Scientist: The target is the N-terminal domain of a PadR transcription regulator from Bacillota: MARKSKKGQTYRHTPAFILLFLVRENLYGAALLNTLQKELPWYHTDSAVIYRSLQDLEQEGAVKSYWETDTAGPARKWYQITPKGLERLQEFKEDIEMRKRNLEFFLDSYETFRRRTEK

The starting nanobody, numbered sequentially along its chain, is: QVKLEESGGGSVQTGGSLRLTCAASGRTFRINSMGWFRQAPGKEREFVSGINWIDGRTGYADSVKGRFTISRDNAKNTVDLQMNSLKPEDTAIYYCAASRGVFFSSPGEEYNYWGQGTQVTVSS

Structure prediction before any mutation:
């Protein structure tokens, strides 16, 4: 949990995870939500966040959408990563690496402080 | 749901060339990469070449680099493997494979769809 605010840092990396899962296969919005909840059970998100992130990614050209036309039942809107999306994913990976180093520093420092105060 | 059909196999002499084609049909909108594998008698199936549908990146096994070229045909959902300077050790059954993932992979387990295979025989 990055912050106590409902909408702040907690949703910062939703676009990164969407792109990451789309590297594995094309997915529709509900499938992306299910995948995120399954793989990251501590990462609380909902459909509104997923669809807003998909809108933003599509607007910047990082994903494109298409309708499934070959199946019975309601059409589904599928998403596919683009070459621009692969570039964005690499940028997210680099940003996440830097943030990981900061978090590791925090956890290591906390453990060192805690050991000094215990006997 | 996805059908892969290989064609273009056959027999050639050492130094010859062949062009394999893999045609994908069915629910192809989910395919994001394709590749070629081969299996010689008594050997394990091995990666030959792959192509990424999203950005066009290609990859080759070391044993075929400089001799084989993979390409996507502008025709609907086909992938070609141009094989030049063929050697007897290239003799194998060649399989087309397709994945829902963007990056092609050396391990065959990560491919979702497979063709029936086409025989390539290179004689001395």
């Amino acid at each position: 949990m990055a912050r106590k605010s409902k909408k702040g840092q907690t949703y910062r990396h939703t676009p990164a995870f969407i792109l990451l899962f789309l590297v594995r296969e094309n997915l529709y919005g509900a499938a992306l939500l299910n995948t995120l909840q399954k793989e990251l059970p501590w990462y609380h998100t909902d459909s509104a966040v997923i669809y807003r992130s998909l809108q933003d990614l599509e607007q910047e050209g990082a994903v494109k959408s298409y309708w499934e036309t070959d199946t019975a039942g309601p059409a589904r809107k599928w998403y596919q990563i683009t070459p621009k999306g692969l570039e964005r994913l690499q940028e997210f990976k680099e940003d996440i690496e830097m943030r990981k180093r900061n978090l590791e520093f925090f956890l290591d420092s906390y453990e060192t402080f805690r050991r000094r105060t215990e006997k | 749901q996805v059908k892969l059909e290989e064609s273009g196999g056959g027999s050639v002499q050492t130094g010859g060339s062949l062009r394999l084609t893999c045609a994908a049909s069915g629910r192809t909108f989910r395919i994001n990469s394709m590749g070629w594998f081969r299996q010689a008698p008594g050997k394990e199936r091995e990666f030959v070449s792959g192509i990424n549908w999203i950005d066009g990146r290609t990859g080759y096994a070391d044993s075929v680099k400089g001799r084989f070229t993979i390409s996507r045909d502008n025709a609907k959902n086909t992938v070609d493997l141009q094989m030049n300077s063929l050697k007897p050790e290239d003799t194998a059954i060649y399989y087309c494979a397709a994945s829902r993932g963007v990056f092609f992979s050396s391990p065959g387990e990560e491919y979702n769809y497979w063709g029936q295979g086409t025989q390539v025989t290179v004689s001395s």

Colleague: Every structure and ranking here is predicted from a modelled interface, not measured.

Scientist: Take Arg27Ile, Phe29Glu and Arg30Lys in CDR1, with Ile54Phe in CDR2. On the target, Arg27 forms a salt bridge with Glu68, Phe29 touches Asn26, Tyr66 and Glu68, Arg30 meets Glu25 and Trp78, and Ile54 lies against Gln80, Thr82, Pro83 and Leu86.

Colleague: This variant ranks far worse than the starting design, which remains our reference. No reliable pose emerges. Removing a salt bridge while placing an acid near the target's Glu68 may contribute.

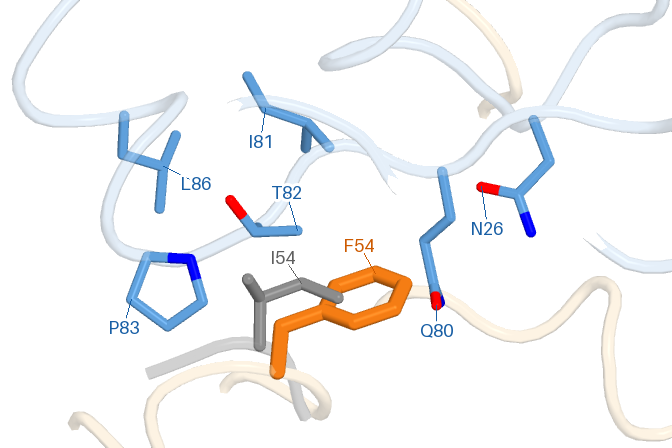
Ile54Phe near the target's Gln80, Pro83 and Leu86, overlaid on the earlier pose, with the old side chain gray, the new one orange and target residues blue. Each close-up shows one of several predicted models, with close polar atoms joined by dashes; the description keeps to bonds found in a majority of the models.

Scientist: What about Phe29His with Gly101Ile? Phe29 rests on the target's Tyr66, and Gly101, in CDR3, makes a backbone hydrogen bond with the target's Arg24.

Colleague: Far worse, with no dependable placement. Where two backbones approach so closely, a branched side chain may not fit, though His29 could share the blame.

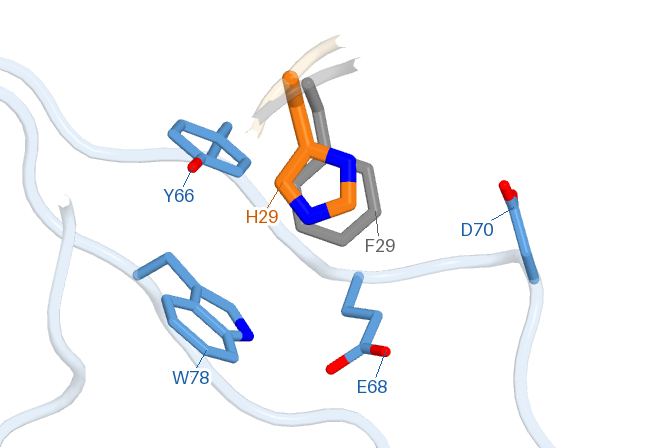
Phe29His beside the target's Tyr66 and Glu68, overlaid on the earlier pose.

Scientist: Suppose we combine Arg27His, Phe29Ile, Arg100Gln and Phe103Ala. The first two sit by the target's Glu68, Arg100 pairs with its Glu25, and Phe103 covers its Val23.

Colleague: The ranking is much worse, and the pose is uncertain. Giving up two charge pairs and a large hydrophobic side chain is probably too costly.

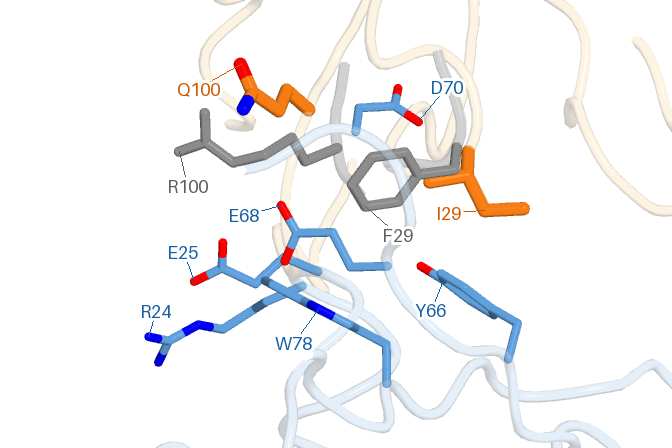
Phe29Ile and Arg100Gln near the target's Tyr66 and Glu25, overlaid on the earlier pose.

Scientist: And Ile54Gln with Arg100Lys? Ile54 occupies the target's Gln80-to-Leu86 patch, while Arg100 bridges to its Glu25.

Colleague: That ranks worse. Lys100 keeps the salt bridge. Gln54 hydrogen-bonds to the target's Lys64, Gln80 and Ile81 backbone, but leaves Thr82, Pro83 and Leu86. The polar bonds apparently don't repay the lost nonpolar contact.

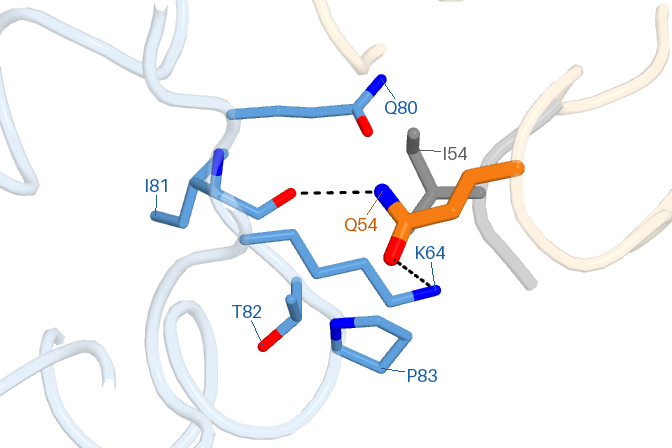
Ile54Gln among the target's Lys64, Gln80 and Ile81, with the old binder overlaid on the new pose.

Scientist: How does Gly101Ile fare with Val102Phe? These neighbours bond to the target's backbone at Arg24 and Val23, and Val102 also presses against its Val23 and Leu86.

Colleague: It ranks far worse and yields no trustworthy complex. Two bulkier side chains could hold the backbones too far apart to bond.

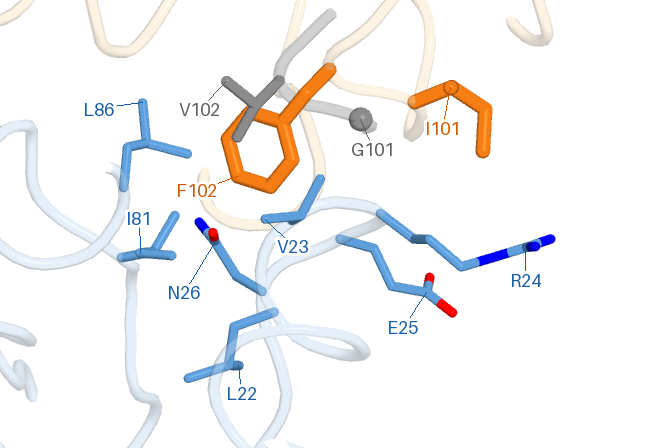
Gly101Ile and Val102Phe near the target's Val23, Arg24 and Leu86.

Scientist: Consider Gly26Ser, Phe29Leu, Arg30His and Phe103Tyr. Gly26 has no steady partner. Phe29 lies on the target's Tyr66 and Glu68, Arg30 reaches its Glu25 and Trp78, and Phe103 its Val23.

Colleague: The ranking is about level, so the reference stands. Leu29 retains the backbone bonds and Tyr66 contact, and Tyr103 stays on Val23. His30 gives up the salt bridge, keeps Trp78 and hydrogen-bonds to Tyr66. Ser26 remains uninvolved. Neither Phe29's ring nor Arg30's charge seems essential.

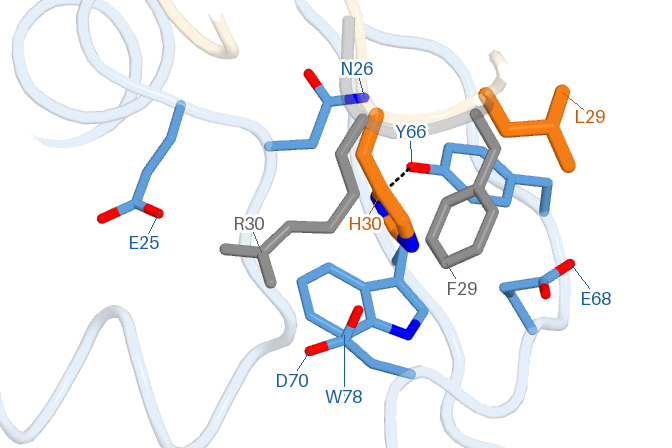
Phe29Leu and Arg30His around the target's Glu25, Tyr66 and Trp78.

Scientist: What happens with Arg30Ser and Arg57Ser? Arg30 has that bridge to the target's Glu25 and contact with its Trp78, while Arg57, in CDR2, has no consistent partner.

Colleague: This ranks better and becomes the reference. Ser30 only grazes the target's Asn26, and Ser57 has no lasting contact, so the contacts don't explain the gain. Arg30 may have been redundant, since Arg100 also pairs with Glu25.

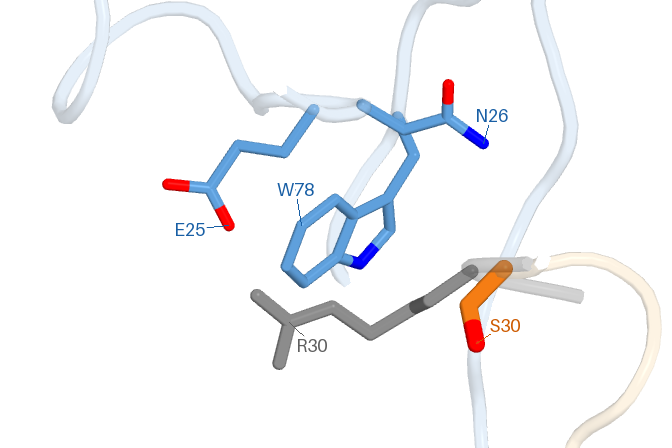
Arg30Ser near the target's Glu25, Asn26 and Trp78.

Scientist: From there, take Arg27Ser, Phe29Met, Asp55Arg and Arg100Glu. The arginines pair with the target's Glu68 and Glu25, Phe29 touches its Asn26 and Tyr66, and Asp55, in CDR2, leans on its Leu86.

Colleague: It comes out far worse, without a credible pose. Both salt-bridging charges are gone, and Glu100 would be expected to repel the target's Glu25.

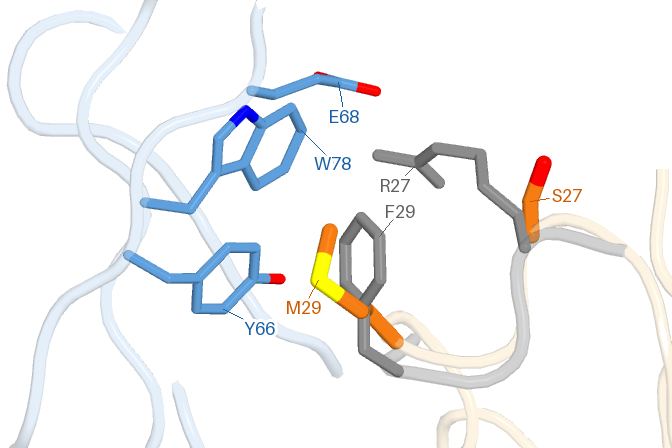
Arg27Ser and Phe29Met by the target's Tyr66 and Glu68, overlaid on the earlier pose.

Scientist: And Phe29Leu with Gly101Gln? Phe29 rests on the target's Tyr66, and Gly101 bonds to its Arg24 backbone.

Colleague: Far worse, and the nanobody finds no clear position. Leu29 was tolerated earlier, so I suspect crowding from Gln101.

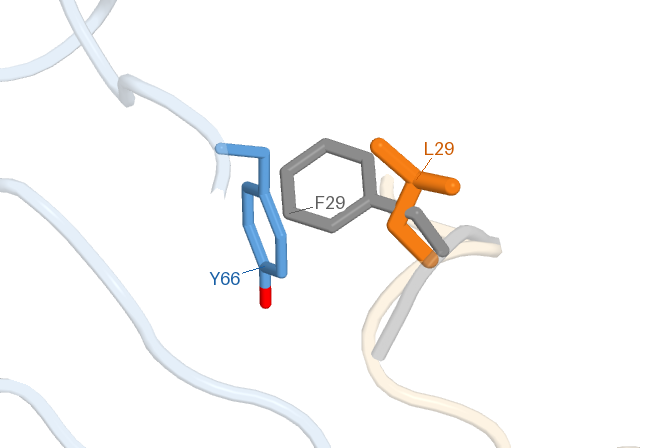
Phe29Leu beside the target's Tyr66, overlaid on the earlier pose.

Scientist: What about Arg27Ser, Phe29Leu, Asp55Tyr and Arg100Lys? Their main target partners are Glu68, Tyr66, Leu86 and Glu25, respectively.

Colleague: The variant ranks far worse, with its pose unresolved. Leu29 and Lys100 have each held their main contacts before, which points toward the lost Arg27 charge or the bulky Tyr55.

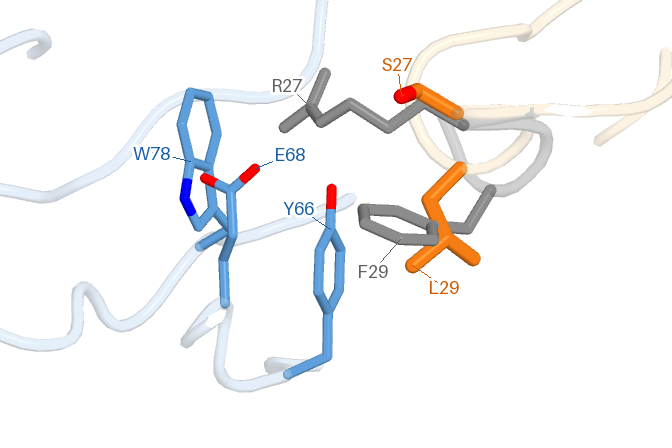
Arg27Ser and Phe29Leu near the target's Tyr66 and Glu68, overlaid on the earlier pose.

Scientist: Then there's Val102Leu with Glu109Ser, both in CDR3. Val102 touches the target's Val23 and Leu86, and Glu109 has no steady contact.

Colleague: That ranks far worse. Leu102 keeps valine's contacts and Ser109 gains none, but the binder's Ile54 loses Leu86. The longer leucine may disturb the fit there, although that small change hardly explains so large a drop.

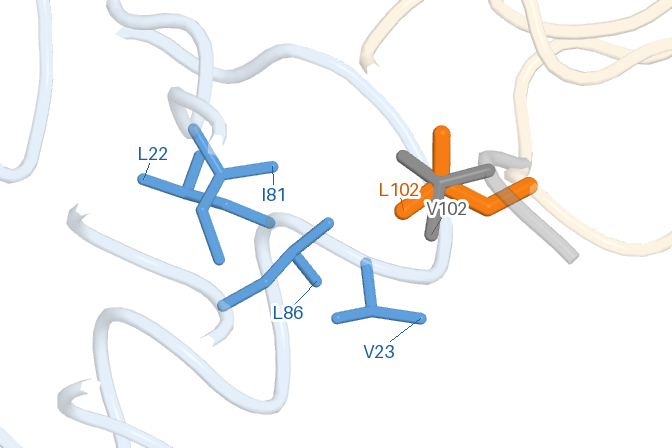
Val102Leu against the target's Val23 and Leu86.

Scientist: How about Trp53Leu, Asp55Gly, Arg100Lys and Phe103Leu? Trp53, in CDR2, has no regular partner, and the others meet the target's Leu86, Glu25 and Val23, respectively.

Colleague: Worse than the reference. Leu53 stays uninvolved, Gly55 just brushes Pro83, Lys100 touches Glu25 without a salt bridge, and Leu103 comes away from Val23. Thinner coverage of the target's nonpolar residues is a plausible cause.

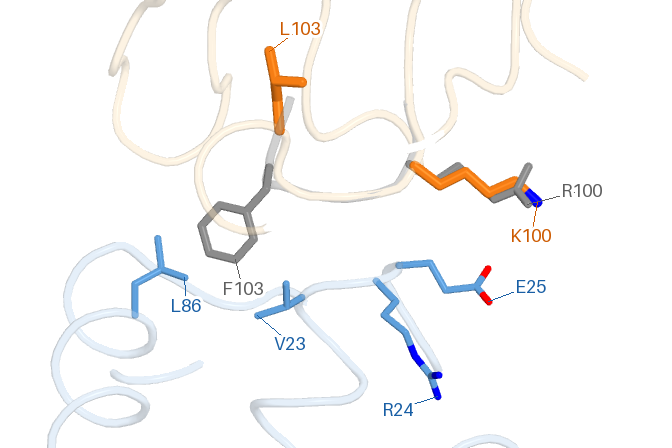
Arg100Lys and Phe103Leu near the target's Glu25 and Val23.

Scientist: And Phe29Asn with Arg100Lys? Phe29's backbone bonds to the target's Asn26 and it lies against Tyr66, while Arg100 bridges to the target's Glu25.

Colleague: The pair ranks better, giving a new reference. Asn29 preserves both contacts, and Lys100 touches Glu25 without the bridge. The binder's Arg27 now also reaches the target's Asp70 and hydrogen-bonds to the backbone there and at Thr69. A smaller residue at 29 may let CDR1 settle closer, but neither mutation is isolated.

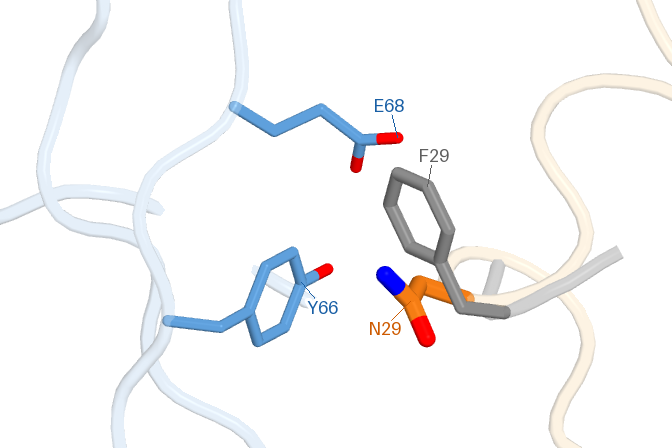
Phe29Asn beside the target's Tyr66 and Glu68.

Scientist: Now take Met34Ser, Gly101Ala, Val102Ala and Pro107Arg. Met34 in CDR1 and Pro107 in CDR3 have no steady contacts. Gly101 and Val102 bond to the target's backbone at Arg24 and Val23, and Val102 touches its Leu86.

Colleague: This ranks better too, and all four carry forward. Ala101 rests against Arg24 in place of the backbone bond. Ala102 keeps its hold on Val23 but leaves Leu86. Ser34 and Arg107 gain no partners, and the binder's Arg27 loses its bond to Asp70. Methyl groups may suit this tight stretch, though the distant mutations could matter as well.

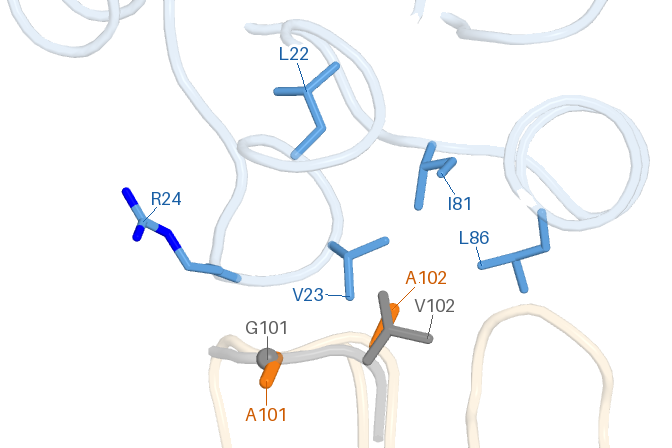
Gly101Ala and Val102Ala alongside the target's Val23 and Arg24.

Scientist: What do Ile54Thr and Ala101Leu do? Ile54 sits on the target's Gln80-to-Leu86 patch, and Ala101 against its Arg24.

Colleague: They rank far worse, with no convincing pose. Threonine offers less nonpolar surface, and leucine probably overfills a space that accepts alanine.

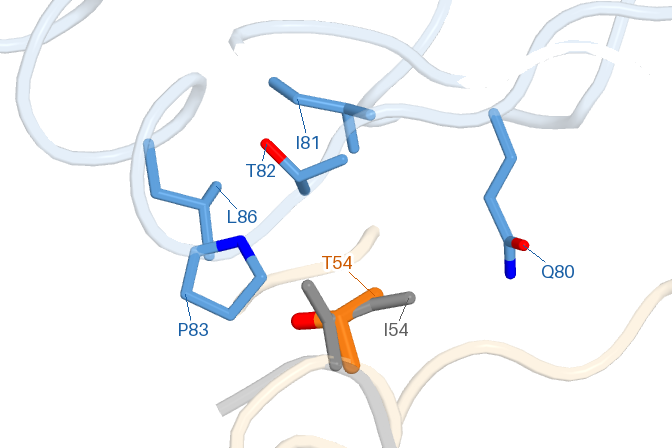
Ile54Thr near the target's Gln80, Pro83 and Leu86.

Scientist: And Ile54Met with Phe103Tyr? Ile54 contacts the target's Gln80, Thr82, Pro83 and Leu86, and Phe103 its Val23.

Colleague: The ranking is worse. Tyr103 adds Leu86 and Ala101 gains a backbone bond to Arg24, but Met54 retains only Gln80 and Pro83, and the binder's Asp55 leaves Leu86. Tyr103 appeared in a neutral variant earlier, so methionine's poorer fit is the likelier cause.

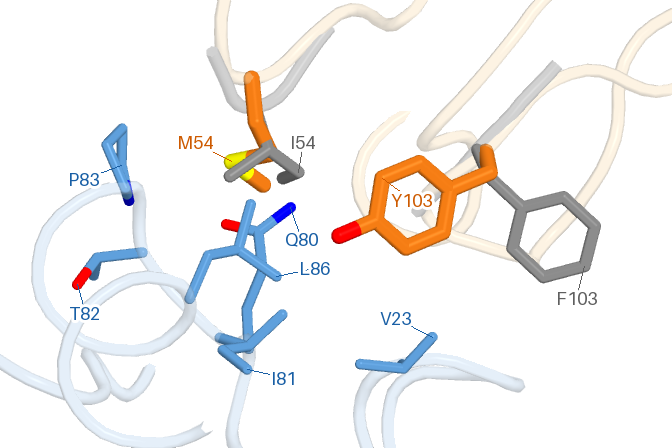
Ile54Met and Phe103Tyr around the target's Val23, Pro83 and Leu86.

Scientist: Suppose we make Arg27Gly, Ile54Leu, Ala101Thr and Phe103Met. In order, the old residues meet the target's Glu68, Gln80-to-Leu86 patch, Arg24 and Val23.

Colleague: Far worse, and the complex can't be placed reliably. The lost salt bridge and branching at 101 are both suspects, so this says little about Leu54 or Met103 alone.

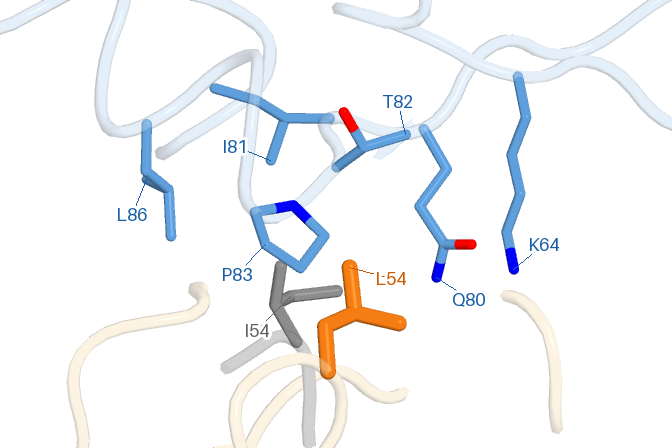
Ile54Leu near the target's Gln80, Pro83 and Leu86, overlaid on the earlier pose.

Scientist: What about Arg27Lys with Ile54Phe? Arg27 pairs with the target's Glu68, and Ile54 spans its Gln80-to-Leu86 patch.

Colleague: That ranks far worse. Lys27 touches Glu68 and bonds to the Thr69 backbone, but forms no salt bridge. Phe54 keeps only Pro83 and Leu86, while the binder's Phe103 gains Leu86 and Asp55 loses it. Shape seems to matter here, beyond charge and hydrophobicity.

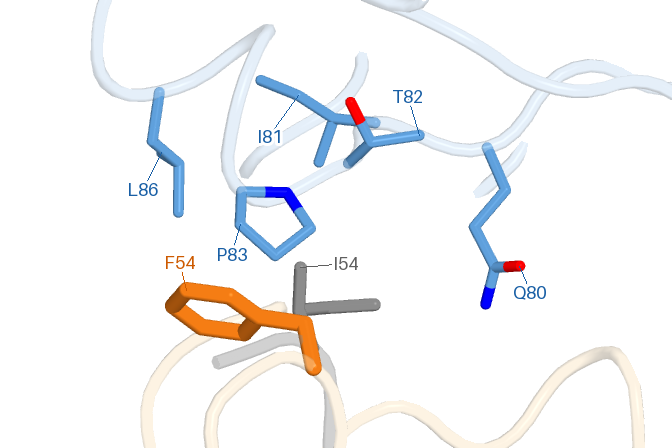
Ile54Phe against the target's Pro83 and Leu86, with Gln80 and Thr82 nearby.

Scientist: Which design is best overall?

Colleague: The one carrying Phe29Asn, Arg30Ser, Met34Ser, Arg57Ser, Arg100Lys, Gly101Ala, Val102Ala and Pro107Arg. It ranks far better than the start, with a confidently predicted interface in which Lys100 does bridge to the target's Glu25. Its sequence is: QVKLEESGGGSVQTGGSLRLTCAASGRTNSINSSGWFRQAPGKEREFVSGINWIDGSTGYADSVKGRFTISRDNAKNTVDLQMNSLKPEDTAIYYCAASKAAFFSSRGEEYNYWGQGTQVTVSS

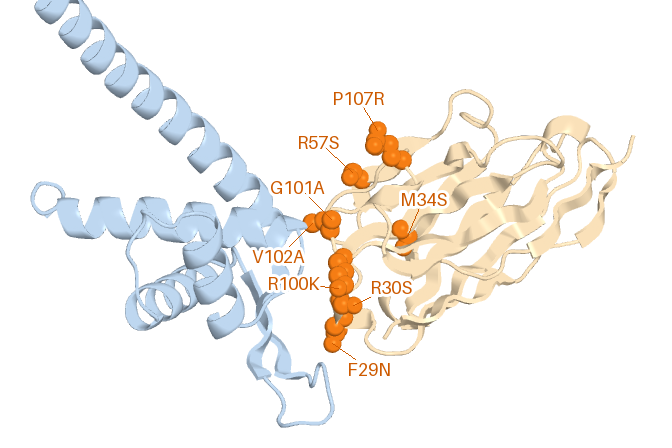
The whole final complex, with the target pale blue, the binder pale orange and side chains that differ from the start as orange spheres.

Scientist: So what does this target want from a binder?

Colleague: The predictions favor positive charges facing its two glutamates: arginine at binder position 27 for Glu68, and lysine or arginine at 100 for Glu25. They favor Ile54 across the target's Gln80-to-Leu86 patch, with Asp55 beside it, and an aromatic ring at 103 on the target's Val23. The binder's Asn32, never varied, hydrogen-bonds to the target's Asn26 and Gln80.

Small residues suit 101 and 102, where CDR3 runs along the target's backbone. Position 29 accepts asparagine against the target's Tyr66, and 30 needs no charge.

Avoid anything larger than alanine at 101 or valine at 102, an acid at 100, and replacing Arg27 or Ile54. Every variant with such a change ranks worse, though each carries other mutations too, so these preferences remain inferences.